# Substitutions in a minibinder against a flavin-containing monooxygenase

The target was a flavin-containing monooxygenase from Eumetazoa.

Target sequence: MPQKKRVCIIGAGPSGMSTMYHFDKLKKQGTEIPDVVCYEKQSDCGGLWNYSWRTGTDEFGEVVHNSMYRNLWSNGPKEALEFPDYTFDEHFGKPIASFPPREVLFDYLKGRWAKADVRSWINLNHKVHDVQYNAASDNFTVQVKDLVNDRYLSAQTFDYVIVATGHFSMPHLPDFPGLNKFPGRVMHAHSFRDAREFKDKRLLLIGASYSAEDISLQLAKYGAGNIICTYRTRPMGFKWPDNISERPLLVKVDGNTVHFKDGSTAEVDAIISCTGYLYSYPFLKDASLQLKTGNVLFPDGLYKNTLWIKGGNKKLMYLAAQDQCYTYTLFDIQAKWCVKYIMGEITLPSQAAMEEDVKKWVCSGSLMSLTVELFCSSF

Starting binder sequence: PIMVLKDEDRLILIAQVDGRVHPLFVKKDKDGNIKVLAPYIDGKLVTEEELGETFKEFIEAAKKV

Predicted complex (target, then binder):
């Protein structure tokens, strides 16, 4: 008789909740499922859908994760945001706005998660501290810290580990000469809340990302002075409002004067770094388990964008590790794939074939289009 | 390349064009009829015309799955 498998899910955001939802659905259909244990560092499941003013560190001194949930795509029509197995009509029982606001979408997501009997699987205020792969026993040892009682628990073993923390764990604030002595406000886009705070202020935005575009337009809309976006390689190239301009790479900061690679300068009152995040999985110290690529649509080492193939004997998975497409329906499909894999419903090709497939997708970040299919069938 | 993710009657088609991500959300019924739900470029809702040739490629890919 085979031993009952154990699955560790790290994080109870949308990806973790979807994973547990799909395991519970199988359980309710009469399928024997693994023992599923989820650890969530924060005090609420999926709680960052409530717009949070929290930045820096939380009440336990832990870094506030989860800027991916701030960047969640919620600007589409309701039909594009809807799960196939739980409609808006099913949830609300009445018409809703065609473009639902975030609080309506959160209520909807909570309703879907509430159909799953998974709360007892979730350990809130529990931080995963260390995950080690044991090659001899072909499993993982997981050490957890109980944040409420400020103590480490006895380590437990798991056959599978699913990293559902997202990929933006630490804001990346680049180090430019003189930036640390800048007399005005310096912040990362992660901490940006309200453009009205910068009325009549001259802004430097570091970066040419979606965040830089979005924040600069908000700043202009709400009465900022001149806004300069500095780019590393190429300008964003949009037809900007008159008070937004682009300059080449920032090279140094001297008081309120910022200096650019082309020798030009400007005077600024505040600096917002729109420079993304350092992808960090501090609980995965073994280099063979570490996802090293970030800010890409197809991270290296992930078969079907989820299954880690460079270590852990195909028993480590990362959810929502891609850059872009931060939709909860995409996260749900990725979670469903992982559940089907763990349940033995997916036959993997050879290691060599998976490596070749991953290489194909990693290389597709070039200008050429190729066709690949990723399927997740219904139960 | 076009990544196709399918769950029941929902498809998400994703391509990267000139460094920008172009997803298309569609619904495909059991008879193969395709209803376009939302086109995007880098997280912004756009029109089918703004996707241009990529839109046609997405529809052809959706028909094949």
């Amino acid at each position: 008789m085979p031993q009952k498998k154990r699955v560790c899910i790290i994080g109870a955001g949308p990806s973790g909740m979807s994973t547990m939802y799909h395991f519970d659905k199988l359980k309710k259909q009469g399928t024997e499922i693994p023992d599923v244990v989820c650890y969530e560092k924060q005090s609420d499941c999926g709680g960052l859908w409530n717009y949070s003013w929290r930045t820096g560190t939380d009440e336990f001194g832990e870094v506030v994760h989860n800027s991916m949930y701030r960047n969640l795509w919620s600007n589409g029509p309701k039909e594009a945001l809807e799960f196939p197995d739980y409609t808006f009509d099913e949830h609300f029982g009445k018409p809703i706005a065609s473009f639902p606001p975030r609080e309506v979408l959160f209520d909807y997501l909570k309703g879907r998660w509430a159909k799953a009997d998974v709360r007892s699987w979730i350990n809130l205020n529990h931080k995963v501290h260390d995950v080690q792969y044991n090659a001899a026993s072909d499993n993982f040892t997981v050490q957890v810290k109980d944040l409420v009682n400020d103590r480490y628990l006895s380590a437990q073993t798991f056959d599978y580990v699913i990293v559902a923390t997202g990929h933006f764990s630490m804001p990346h604030l680049p180090d430019f000469p003189g930036l640390n002595k800048f007399p005005g406000r310096v912040m990362h886009a992660h901490s940006f809340r309200d453009a009205r705070e910068f009325k009549d202020k001259r802004l430097l935005l570091i970066g040419a990302s979606y965040s830089a575009e979005d924040i600069s337009l908000q700043l202009a809309k709400y009465g900022a002075g001149n806004i300069i976006c500095t780019y590393r390689t190429r300008p964003m190239g949009f037809k900007w409002p008159d008070n937004i301009s682009e300059r080449p790479l920032l090279v140094k900061v001297d008081g309120n004067t910022v200096h650019f690679k082309d020798g030009s300068t400007a005077e600024v009152d505040a600096i917002i770094s729109c420079t993304g995040y350092l992808y960090s999985y501090p609980f995965l110290k073994d280099a063979s388990l570490q996802l090293k690529t970030g800010n890409v649509l197809f991270p290296d080492g992930l078969y079907k964008n989820t299954l880690w193939i460079k270590g852990g004997n195909k028993k480590l998975m990362y959810l929502a590790a891609q850059d872009q497409c931060y939709t909860y329906t995409l996260f749900d499909i990725q979670a469903k794939w992982c559940v089907k894999y763990i349940m033995g419903e997916i036959t993997l090709p050879s290691q060599a074939a998976m490596e070749e497939d991953v290489k194909k997708w990693v290389c597709s970040g070039s200008l050429m289009s190729l066709t690949v299919e990723l399927f997740c069938s219904s139960f | 390349p076009i990544m196709v993710l399918k769950d029941e009657d929902r498809l998400i088609l994703i391509a990267q064009v000139d460094g920008r991500v172009h997803p298309l959300f569609v619904k495909k019924d059991k008879d193969g009829n395709i209803k376009v739900l939302a086109p995007y470029i880098d997280g912004k809702l756009v029109t089918e015309e703004e996707l241009g040739e990529t839109f046609k490629e997405f529809i052809e890919a959706a028909k094949k799955v």

Every structure and every judgment of binding here came from computed predictions, not from measurement.

(1) The first variant changed M to Y at position 3, in the binder's first strand, where the methionine had rested against target F298 and W361. This substitution was predicted to improve binding, and the variant became the parent, the design on which the next substitutions were made. The tyrosine kept both neighbours and added target F375, while binder V65 gained contact with target C376. A broad ring probably fitted this aromatic patch better than a slender, flexible methionine.

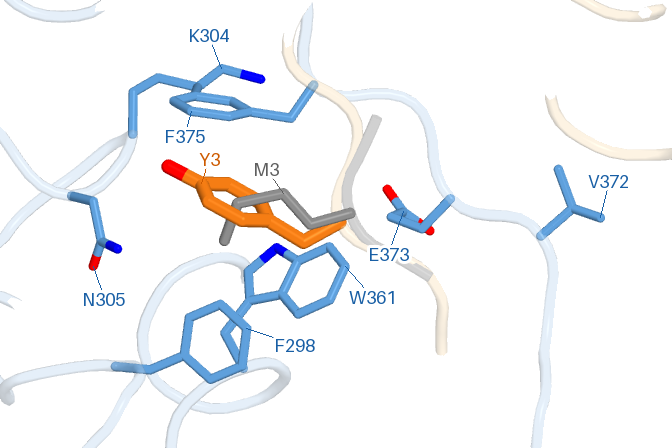
M to Y at position 3, with the old side chain in gray, the new one in orange, and target residues including F298, W361 and F375 in blue. The close-ups each come from a single predicted structure, whose polar contacts are dashed; the text counts only contacts that most of the models share.

(2) The next variant combined V to L at position 4, E to P at position 8 and A to G at position 15. Binder V4 had shared a backbone hydrogen bond with target F375, E8 had touched target P84 from a loop, and A15, in the second strand, had no consistent partner. In the predictions, the combination severely compromised binding, and it was dropped. No reliable bound arrangement emerged. Proline restricts the backbone and glycine loosens strands, so the fold may have suffered, but no single substitution could be blamed.

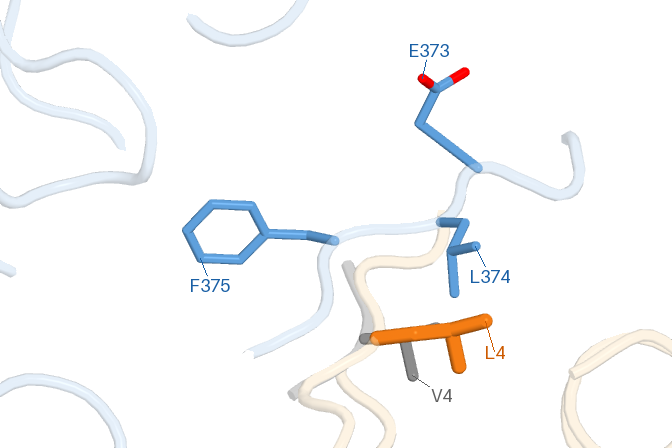
V to L at position 4, with the variant laid onto the parent's pose near target E373, L374 and F375.

(3) V to G at position 21 removed a third-strand side chain that had leaned on target L297 and Q324. The predicted consequence was greatly weakened binding, so the parent stayed. The variant could not be placed on the target with confidence. Glycine offers no side chain for packing and favors strands far less than valine does, and either property could have mattered.

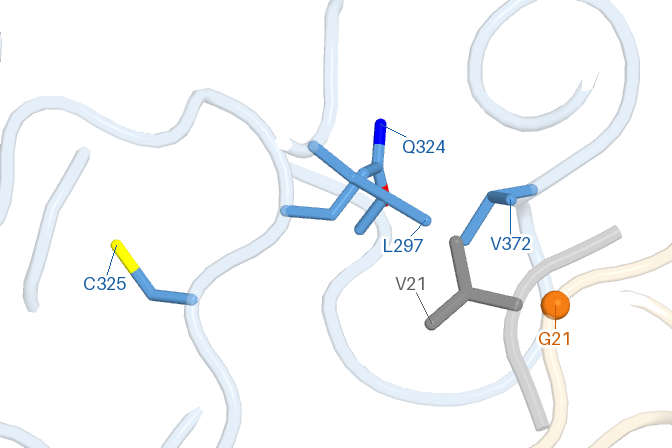
V to G at position 21, beside target L297, Q324 and C325.

(4) L to Y at position 5 replaced a first-strand leucine that had lain against L330 and I333 on a target helix. This left predicted binding about the same and was not carried forward. The tyrosine touched the same residues, suggesting that its ring simply took over the leucine's hydrophobic role. Elsewhere, binder R10 gained a hydrogen bond to the backbone of target E82, and binder D42 lost one to target Q324.

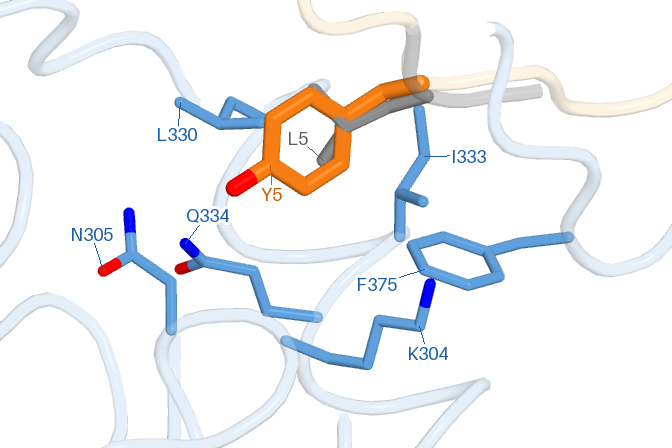
L to Y at position 5, among target N305, L330, I333 and Q334.

(5) E to M at position 57 altered a residue in the binder's helix that had made no lasting contact with the target. As modelled, the substitution appeared neutral, and the parent was retained. The methionine did reach target L370, but this hydrophobic contact away from the binder's strands apparently added little.

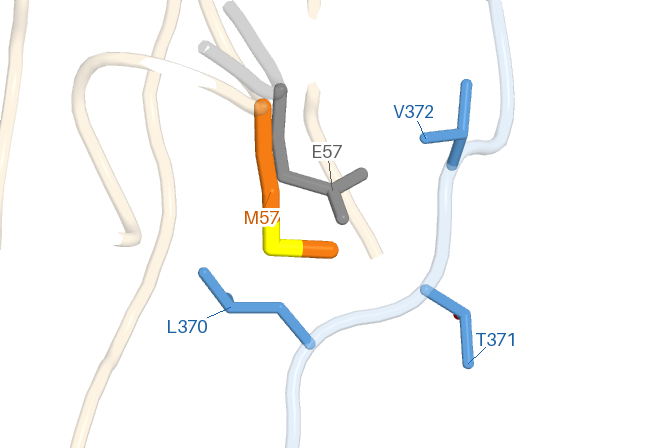
E to M at position 57, near target L370, T371 and V372.

(6) L to K at position 45 put a charge in the fifth strand, where the leucine had sat against target P77 and F99. The computed result was much weaker binding, and the variant was set aside. The lysine found no steady partner, and the binder shifted on the target. Binder Y3 lost target F298 and F375, and binder L5 lost target L330. New contacts, from binder Y3 to target K304, binder Q16 to target F298, and a salt bridge from binder E8 to target K25, did not compensate. The leucine had probably anchored this end of the sheet on a nonpolar patch ill suited to a charge.

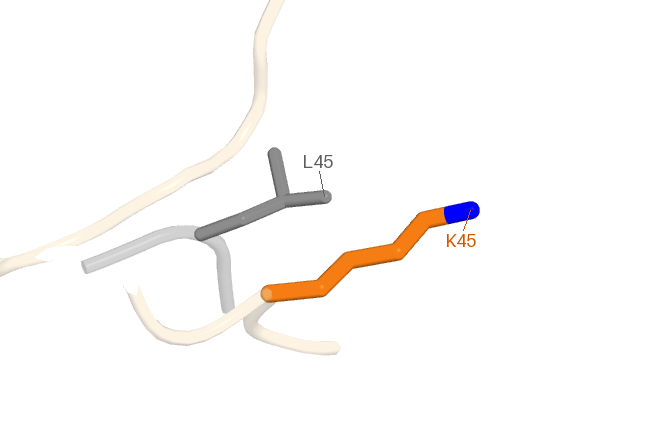
L to K at position 45, with the parent laid onto the variant's pose and no target residue close enough to be drawn.

(7) This variant joined K to N at position 6, Q to W at position 16 and A to F at position 38, all in strands. Binder K6 had only grazed target I333 and S377, Q16 had brushed target L297, G365 and M368, and A38 had rested on target P77. Together the substitutions were predicted to worsen binding greatly, and none was kept. There was no trustworthy complex to inspect. The large aromatic side chains may have lacked room, although their effects could not be separated from each other or from that of the asparagine.

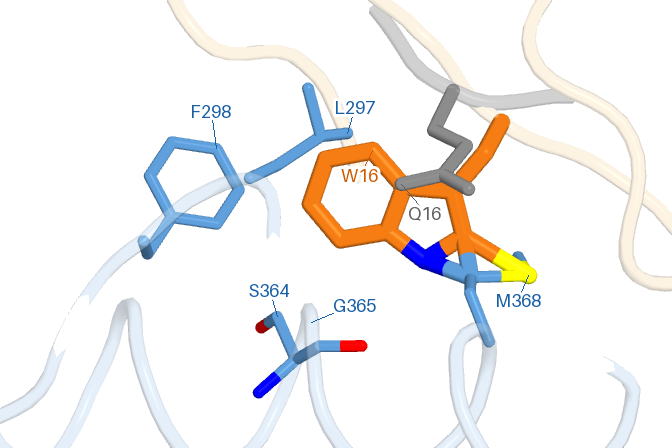
Q to W at position 16, near target L297, F298, G365 and M368.

(8) P to V at position 23 replaced a third-strand proline that had touched target W73 and C325. In the model, the substitution boosted binding, and this variant became the parent. The valine retained only W73. Binder I12 gained contact with target T329 and binder Q16 with target G365, while binder G43 lost its backbone hydrogen bond to target N75 and binder L45 lost target P77. This exchange did not clearly explain the gain. One plausible reason was that valine suits a strand, supplying the backbone NH that proline lacks.

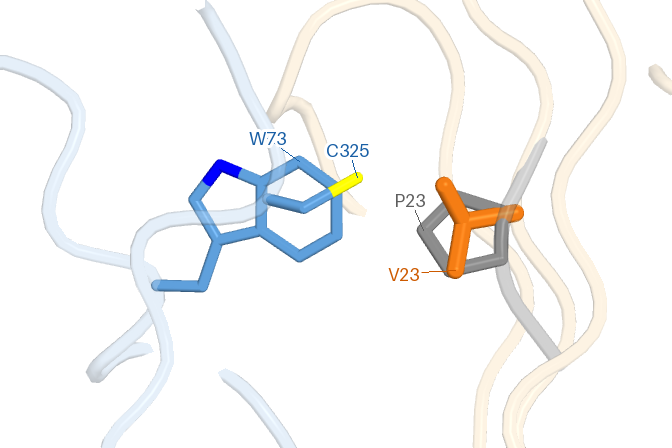
P to V at position 23, beside target W73 and C325.

(9) E to M at position 8 removed a charge from the binder loop that touched target P84. The predicted outcome was preserved binding, with no change of parent. The methionine kept P84 and also reached target D85. Since charged and nonpolar side chains fared alike, this contact probably depended little on side-chain chemistry.

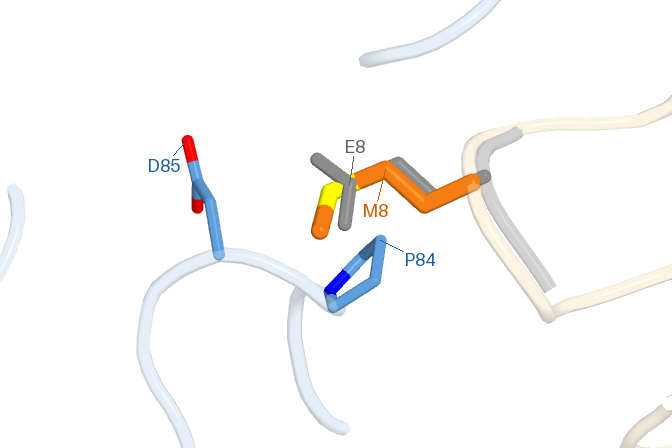
E to M at position 8, beside target P84 and D85.

(10) L to Y at position 5 returned, now with Q to A at position 16 and V to A at position 21. In the parent, L5 had contacted target L330 and I333, Q16 target G365, and V21 target L297 and Q324. The set was predicted to improve binding, and all three substitutions passed into the new parent. Binder Y5 kept the leucine's contacts and now formed hydrogen bonds with target N305, Q322 and Q334. Binder A21 retained the valine's partners, and A16 only skimmed target L297, S364 and G365. Binder D42 traded its hydrogen bond to target Q324 for packing, and binder I12 lost target T329. Tyrosine alone had been neutral in variant 4, so the smaller side chains, or the valine since acquired at position 23, may have let its hydroxyl reach the polar residues. No substitution could be credited alone.

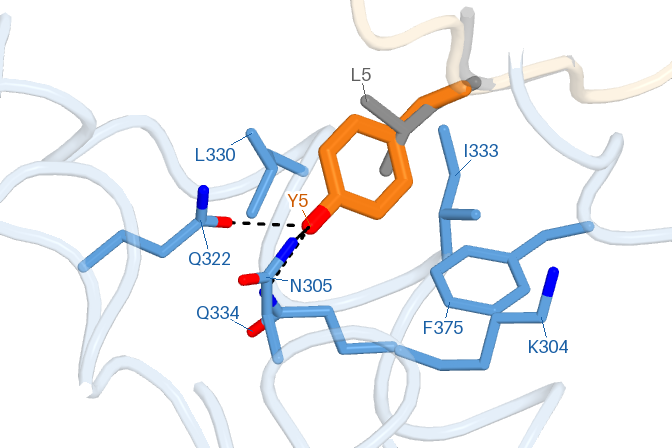
L to Y at position 5, among target N305, Q322, L330, I333 and Q334.

(11) Y to T at position 3 shortened the side chain that had lain against target F298 and W361. By the predictions, this compromised binding, and the tyrosine stayed. The threonine held W361 but lost F298. Binder Y5 also lost its hydrogen bonds to target Q322 and Q334, and binder D42 its contact with target Q324. Although threonine suits strands, it was probably too short to span the aromatic patch.

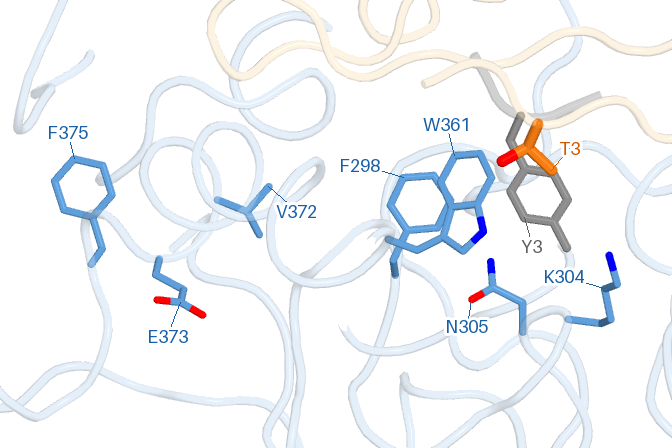
Y to T at position 3, near target F298, N305 and W361.

(12) Another variant combined V to A at position 4, F to Y at position 25 and A to K at position 38. In this parent, V4 had no stable target contact, F25 in the third strand had nestled against target W73, A80 and T327, and A38 in the fourth had met target P77. The computed consequence was sharply weakened binding, and the variant was discarded. Binder Y25 kept target A80 and formed a hydrogen bond with T327 but lost W73, while binder K38 still touched target P77. Binder A4 and R10 gained hydrogen bonds to the backbones of target F375 and E79, respectively, and binder D42 reached target Y210. Added contacts thus did not guarantee a better prediction. Placing a hydroxyl and a charge against largely nonpolar surface may have been costly, but the cause was not isolated.

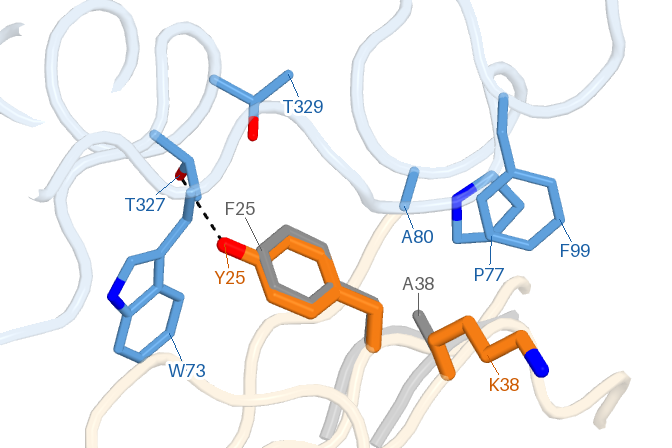
F to Y at position 25 and A to K at position 38, near target W73, P77, A80 and T327.

(13) Y to R at position 3 put a long, charged side chain where the tyrosine had contacted target F298 and W361. This left predicted binding essentially unchanged, and the parent was kept. The arginine held both aromatic partners and formed a hydrogen bond with target N305, while binder Y5 lost its bonds to target N305, Q322 and Q334. Arginine's length and flat guanidinium group probably covered the rings as threonine could not. Either its interactions offset the lost bonds, or those bonds had contributed only modestly.

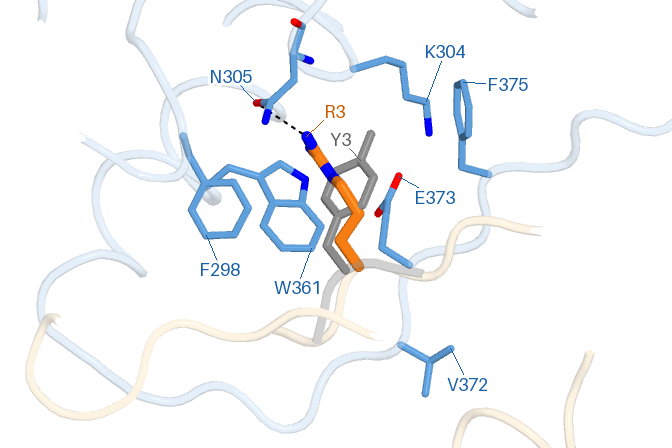
Y to R at position 3, near target F298, N305 and W361.

The best design overall was variant 10, which had a confidently modelled interface and was predicted to bind far better than the start. It carried M to Y at position 3, L to Y at position 5, Q to A at position 16, V to A at position 21 and P to V at position 23.

Final binder sequence: PIYVYKDEDRLILIAAVDGRAHVLFVKKDKDGNIKVLAPYIDGKLVTEEELGETFKEFIEAAKKV

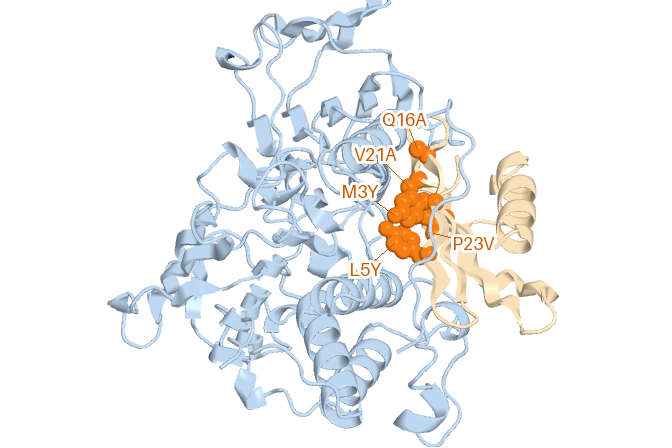
The whole final complex, with the target in pale blue, the binder in pale orange, and side chains that differ from the start as orange spheres.

Against this target, the predictions favored a sheet presenting a mostly nonpolar face. Binder position 3 did best with a large, flat-ended side chain, tyrosine or arginine, across target F298 and W361. Position 5 accepted leucine or tyrosine against target L330 and I333, with tyrosine favored in company with alanines at 16 and 21. Valine was preferred to proline at position 23, by target W73, and leucine strongly preferred to lysine at 45, by target F99. The best design also retained F25 against target W73, A80 and T327, and the small A38 against target P77. Its salt bridges, from binder D7, R10 and K44 to target K336, E82 and E213 respectively, were never tested by substitution.

The predictions argued against glycine at binder position 21, a positive charge at 45 and a short side chain at 3, and found no benefit in methionine at 8 or 57. Proline at 8, glycine at 15, tryptophan at 16, tyrosine at 25 and bulky or charged residues at 38 also warranted caution, though each was seen only within a combination that fared poorly.